# Mutating a nanobody against a Chloroflexota thioesterase-like protein

The target is a fluoroacetyl-CoA-specific thioesterase-like domain-containing protein from a Chloroflexota bacterium. The binding site spans a helix, a neighbouring strand and nearby loops.

Target sequence: MIGLMEITSHRSVERLLPEGHTTVGYEVHVRHLAPTAPGATIEVTTRLTEVKGNKLYFDVECREGDKLLGSGIHKRAIVPADF

Starting nanobody: DVQLVESGGGLVNPGGSLRLSCAASGRDKVRLMEGWFRQAPGKEREFVVAISMFGKTFDAVSLEGRFTISRDNAKNTVYLQINSLRPEDTAVYYCASSNTIVVRLGRIGVRIEYWGQGTLVTVSS

Predicted starting complex, target first:
């Protein structure tokens, strides 16, 4: 679950950046509230709440329909894609 | 909350140009995505163009590059430049804003959080 939230946050933001830039995750604070069944339909929602320089702050949640499976915060930094 | 106010709509001749404005106000200091939609009479609202807070633009392929989005961060205002206007461009144009991205089944979408009231563009025949 936490890995899915991080991958989802990375992929979603990367498409919005200029060419040659990506993000790296540096902080994750999430609660795993319920297990998921194999084959379940999962919706991951990320909300950008703050930007400080190259730092991006997100609220994240994971749901199966109306059931909250996990939630928390995630922090990423914008960096050049090829270092 | 964010309030979005469009302006600049009106009656224009075919082949003309028009610039729409969308002023944003309210307490949110971050607007990840801003963009324009339109709704022609008898049709569903359709995507026109968007810009991310990082400057990347997205446009509907069917509009042939006639629609250009830009942003003035000092004024919290997003613009839509419409060129080579055609009668089928007649529609109500809506400004939209969001900070929320949703991923389901590997598909990435933006959940629109705020809509403007719309501004009417009429292209005479």

Every structure here, and every gain, loss or tie, is a computational estimate rather than a measurement. Numbering is sequential along each chain. Mutations are always in the binder, and each trial modifies the template, the best design so far.

## Trial 1: D to I at position 28, F to I at 54, I to L at 108

Q: D28 forms a salt bridge with target R47, F54 nestles among target L16, L17, P18, L56 and I78, and I108 touches target R11 and S12. How do the aliphatic replacements fare?

A: Predicted affinity decreases sharply, and no reliable pose emerges. Losing both a charge pair and a well-surrounded ring may be responsible.

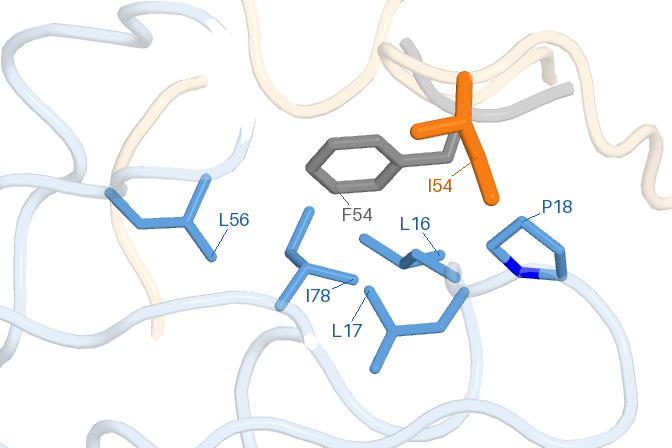
F to I at position 54 (old side chain gray, new orange) near target L16, L17, P18, L56 and I78 (blue). The close-ups each come from a single predicted structure, whose polar contacts are dashed; the description keeps to bonds found in a majority of the models.

## Trial 2: F to Y at position 54, V to L at 103, G to R at 106

Q: F54 occupies that hydrophobic patch, V103 touches target T8, and G106 grazes target R11. What do larger side chains do?

A: This is a poorer predicted binder, and its placement is too uncertain to read contacts from. The added hydroxyl may suit the patch badly, or R106 may repel R11.

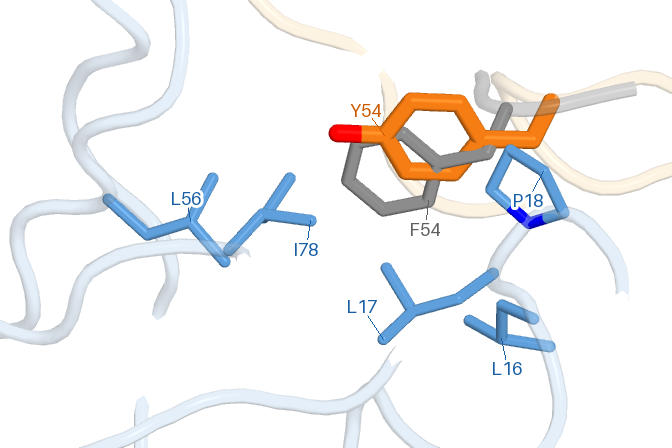
F to Y at position 54, near target L16, P18 and I78.

## Trial 3: I to F at position 108, E to D at 113

Q: I108 lies against target R11 and S12, while E113 pairs with target R47. What follows from a ring and a shorter acid?

A: Predicted affinity holds about level. F108 additionally reaches target R15, but D113 loses R47 and binder R111 loses target E43. The gain and losses may cancel.

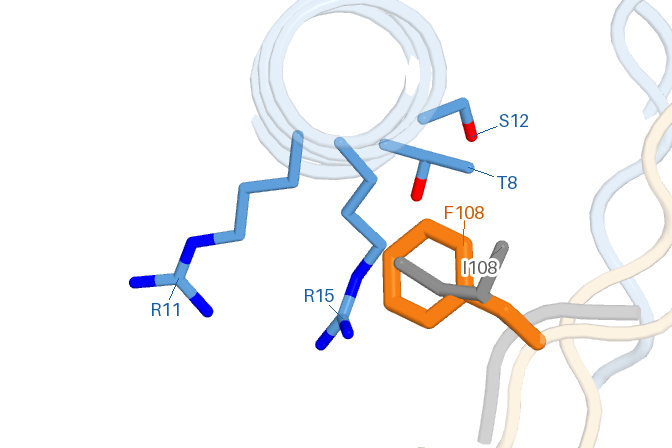
I to F at position 108, near target R11, S12 and R15.

## Trial 4: K to R at position 56, E to D at 113

Q: K56 hydrogen-bonds to the target's R15 backbone and touches its L16, and E113 pairs with its R47. Do charge-preserving swaps matter?

A: Predicted affinity barely moves, so the template stays. R56 keeps only L16, and D113 again loses its salt bridge, suggesting neither polar link is essential here.

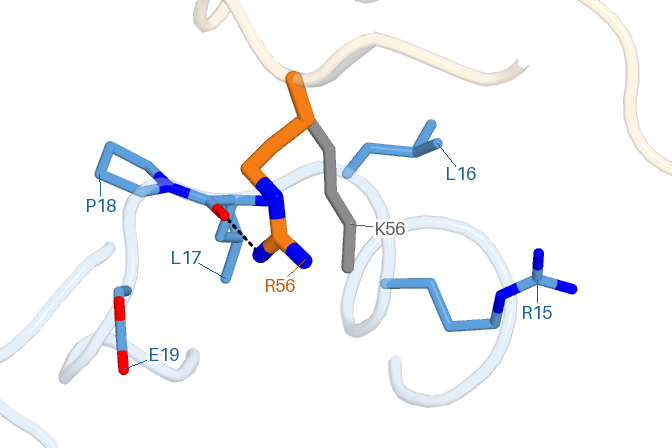
K to R at position 56, near target R15 and L16.

## Trial 5: I to Y at position 101, V to Y at 103

Q: In CDR3, I101 and V103 touch target S12 and T8, while their backbones bond to target T46 and V44. How do tyrosines compare?

A: This is a better predicted binder and becomes the template. The backbone bonds persist, Y101 adds target L16, and Y103 adds target L4. The rings probably cover more helix while the backbone holds the strand.

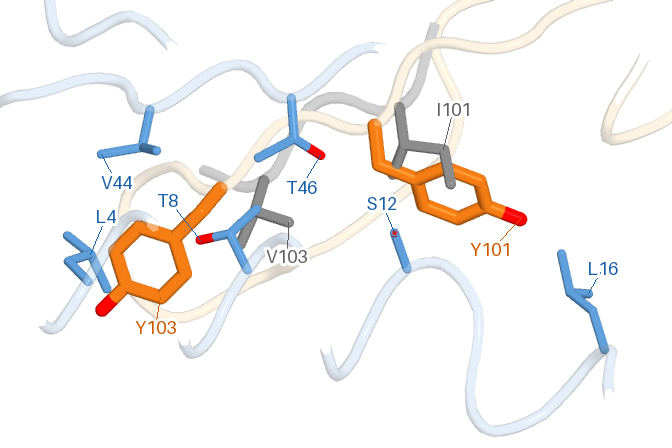
I to Y at position 101 and V to Y at 103, near target L4, T8, S12 and L16.

## Trial 6: T to V at position 100, Y to R at 103, L to I at 105

Q: T100 skims the target strand, Y103 rests on target L4 and T8, and L105 touches target T41. What does this trio do?

A: Predicted affinity decreases. V100 meets target R47, but I105 loses T41, and R103 keeps its contacts while sitting near target R11. The lost packing or the like charges could contribute.

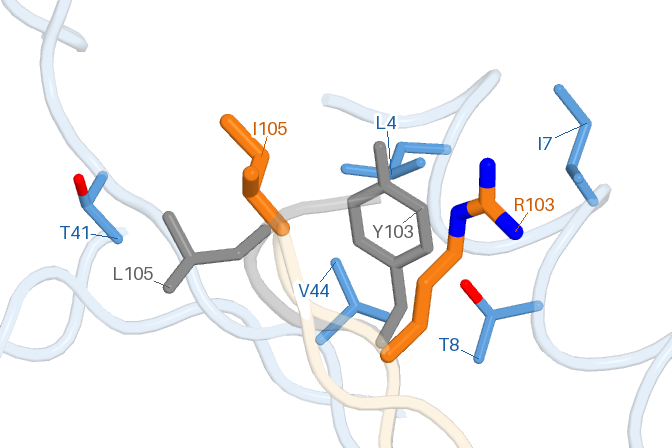
Y to R at position 103 and L to I at 105, near target L4, T8 and T41.

## Trial 7: Y to F at positions 101 and 103, L to F at 105

Q: Y101 touches target S12 and L16, Y103 target L4 and T8, and L105 target T41. How do three phenylalanines fare?

A: Predicted affinity increases, and all three enter the template. Each keeps the same partners, so the contacts offer no clear explanation.

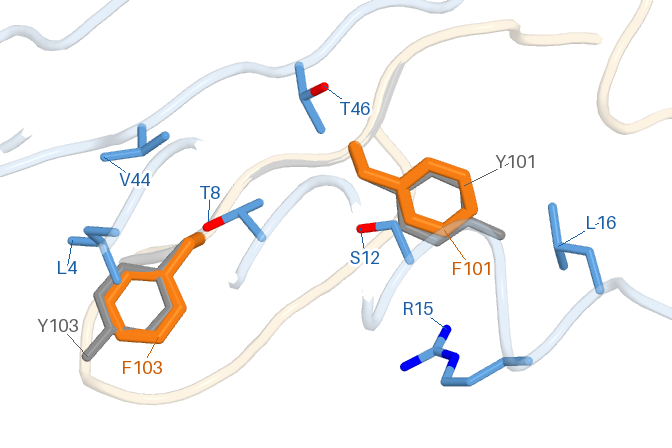
Y to F at positions 101 and 103, near target L4, T8, S12 and L16.

## Trial 8: F to Y at positions 101 and 103

Q: F101 and F103 lie along the target helix from L4 to L16. What happens if their hydroxyls return while F105 stays?

A: The result is a poorer predicted binder, although both rings keep their partners. In this setting, the hydroxyls may shed water without gaining compensating hydrogen bonds.

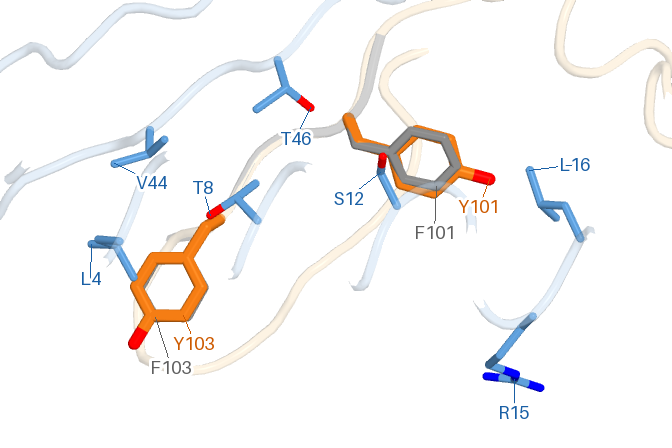
F to Y at positions 101 and 103, near target L4, T8, S12 and L16.

## Trial 9: M to T at position 53, N to F at 99, F to L at 103

Q: M53 touches target V51, N99 lies against target R47, and F103 spans target L4 and T8. What does reshaping them do?

A: Predicted affinity decreases steeply. F99 keeps its contacts, but T53 loses V51, L103 loses L4, and binder E113 parts from R47. The losses probably add up.

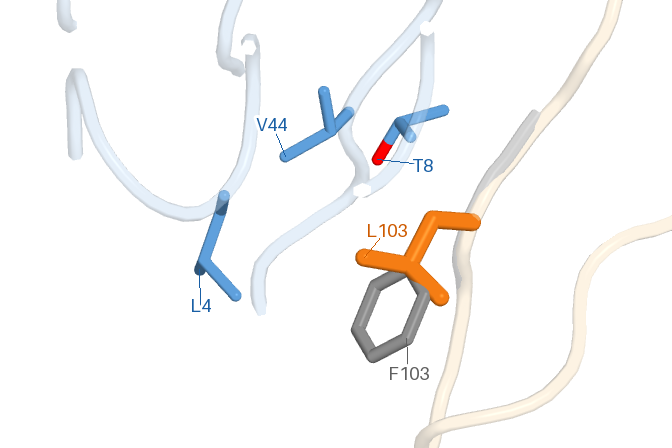
F to L at position 103, near target L4, T8 and V44.

## Trial 10: L to F at position 32, F to Y at 54, R to Y at 104

Q: L32 touches target L16 and L48, F54 target L16, L17 and I78, and R104 pairs with target E43. How do the new aromatics fare?

A: They make a poorer predicted binder. F32 gains target V13, but Y54 trades L16 and I78 for target P18, and Y104 cannot form the salt bridge. Either loss might outweigh the gain.

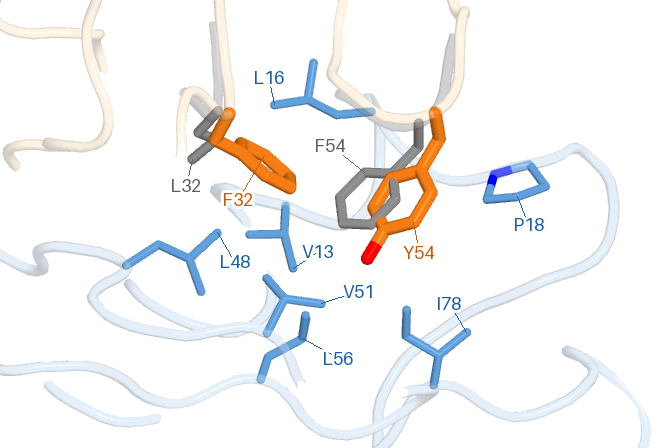
F to Y at position 54 and L to F at 32, near target V13, L16, L48 and I78.

## Trial 11: M to L at position 53, F to R at 103

Q: M53 meets target V51, and F103 covers target L4 and T8. What changes with leucine and arginine?

A: Predicted affinity is essentially unchanged, and the template stays. L53 only brushes the target, while R103 loses L4 but keeps T8 and the backbone bond. Arginine's long chain may partly substitute for a ring.

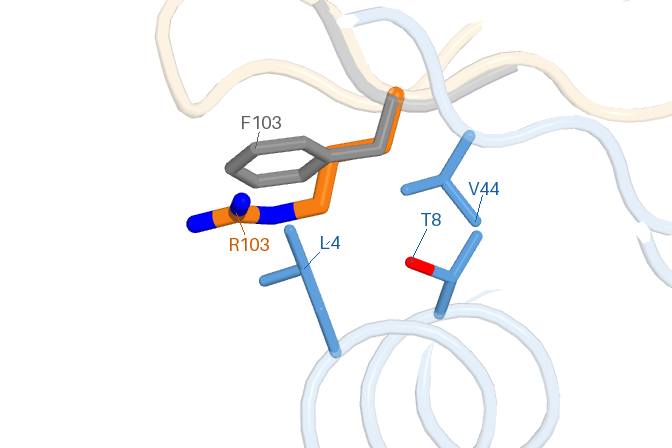
F to R at position 103, near target L4, T8 and V44.

## Trial 12: S to F at position 52, R to N at 111, E to N at 113

Q: S52 hydrogen-bonds to the target's L16 backbone, while R111 and E113 pair with target E43 and R47. What do a ring and two amides do?

A: This is a much poorer predicted binder. All three links vanish, the pose shifts, and binder L32 and M33 leave L16. Phenylalanine may be too bulky for serine's spot.

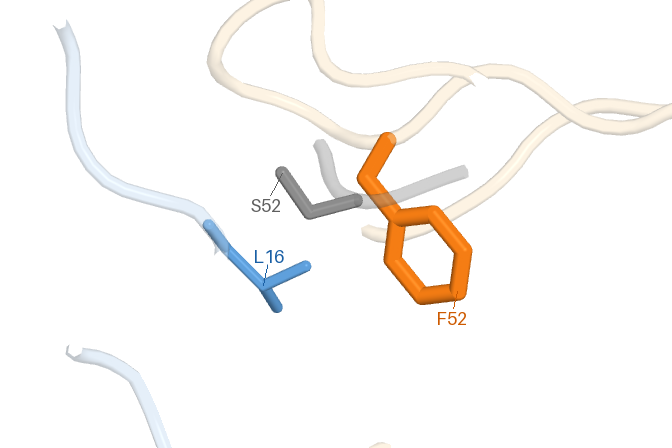
S to F at position 52, beside target L16.

## Trial 13: S to D at position 52, F to I at 101, F to V at 103

Q: S52 bonds to target L16, and F101 and F103 cover the target helix. How does an acid fare alongside the original CDR3 residues at those positions?

A: Predicted affinity decreases greatly, with no dependable pose. The smaller side chains probably cover less helix, and aspartate may sit badly against L16.

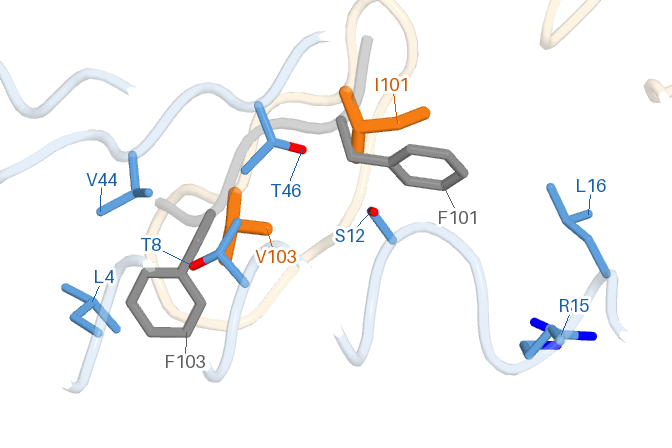
F to I at position 101 and F to V at 103, near target L4, T8, S12 and L16.

## Trial 14: K to S at position 29, M to L at 53, F to V at 103

Q: K29 grazes target T49, M53 touches target V51, and F103 reaches target L4 and T8. What follows from these replacements?

A: The design is a far poorer predicted binder. S29 makes no lasting contact, V103 misses L4, and binder R111 and E113 lose their salt bridges. Trial 11 tolerates L53, so suspicion falls on V103 or S29.

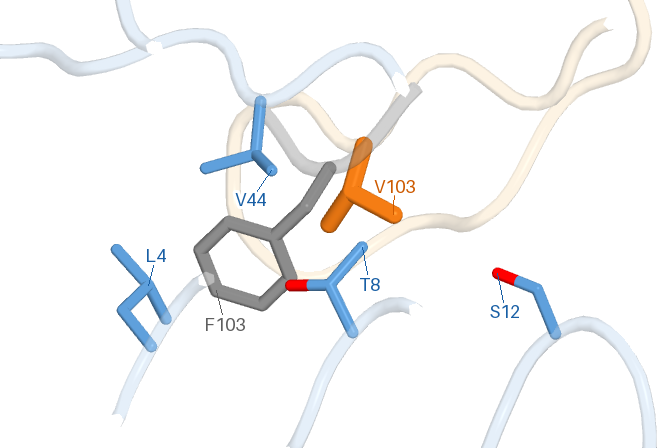
F to V at position 103, near target L4, T8 and V44.

## Trial 15: K to L at position 29, M to W at 53, V to M at 102

Q: K29 lightly touches target T49, M53 meets target V51, and V102 meets target E43. What does extra hydrophobic surface do?

A: Predicted affinity decreases. L29 has no stable partner, W53 only skims V51, and M102 keeps E43 while binder R111 loses it. The added surface seems to find little to cover.

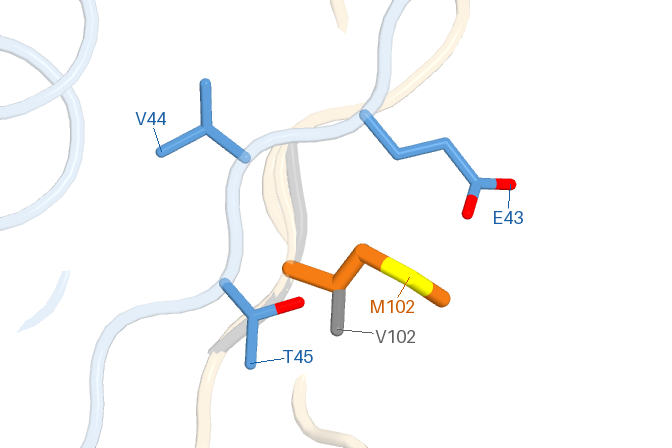
V to M at position 102, near target E43, V44 and T45.

## Trial 16: F to Y at positions 101 and 103, I to F at 108

Q: F101 touches target S12 and L16, F103 target L4 and T8, and I108 target T8, R11 and S12. How do the tyrosines fare with a ring at 108?

A: This is a better predicted binder and becomes the template. Y101 now meets R11 and S12, Y103 keeps L4, and F108 covers target I7, T8 and R11. Only F108 separates this design from trial 8, so it earns the credit in this setting, probably by letting the rings share the helix differently.

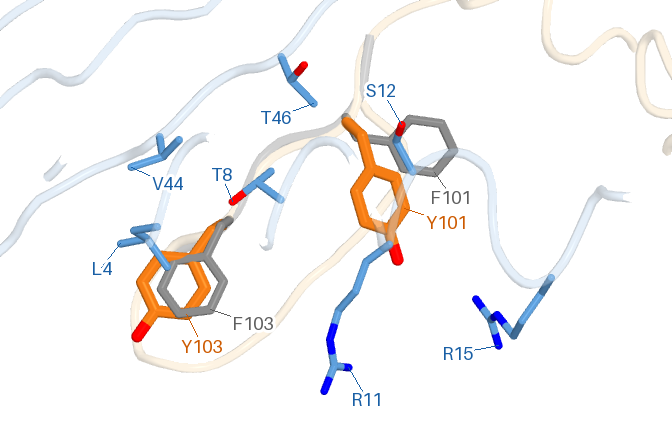
F to Y at positions 101 and 103, near target L4, R11 and S12.

## The resulting design

Trial 16 gives the best design, carrying Y101, Y103, F105 and F108. It is a far better predicted binder than the start, though confidence in its modelled interface is moderate.

Its sequence: DVQLVESGGGLVNPGGSLRLSCAASGRDKVRLMEGWFRQAPGKEREFVVAISMFGKTFDAVSLEGRFTISRDNAKNTVYLQINSLRPEDTAVYYCASSNTYVYRFGRFGVRIEYWGQGTLVTVSS

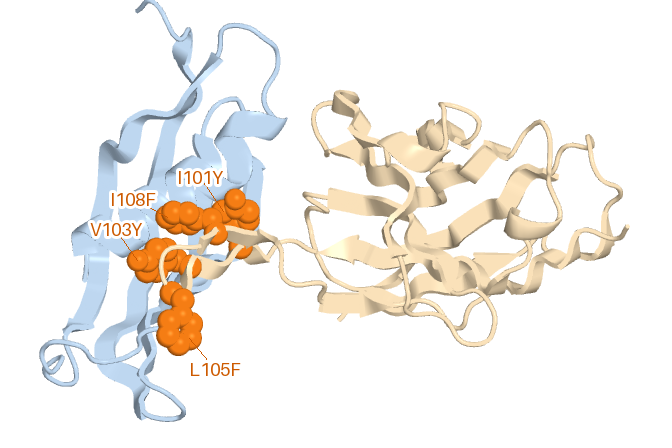
The whole complex, with the target pale blue, the binder pale orange and changed side chains as orange spheres.

## What this target wants

The predictions favor a CDR3 that pairs its backbone at 99, 101 and 103 with target L48, T46 and V44, while aromatics at 101, 103 and 108 cover the helix. Those rings work as a set: at 101 and 103, phenylalanine is preferred alongside I108, yet the best design combines tyrosines with F108. It also keeps F105 against target T41.

Around target L16, the predictions favor retaining hydrophobic L32, M33 and F54, plus small, hydrogen-bonding S52. Charged D28, K29, R111 and E113 complement target R47, E50 and E43, although some salt bridges can be lost at little predicted cost.

The changes to avoid are replacing S52 or F54 and shrinking an aromatic at 103 to valine or leucine. Each appears only in poorer predicted binders, though always alongside other mutations.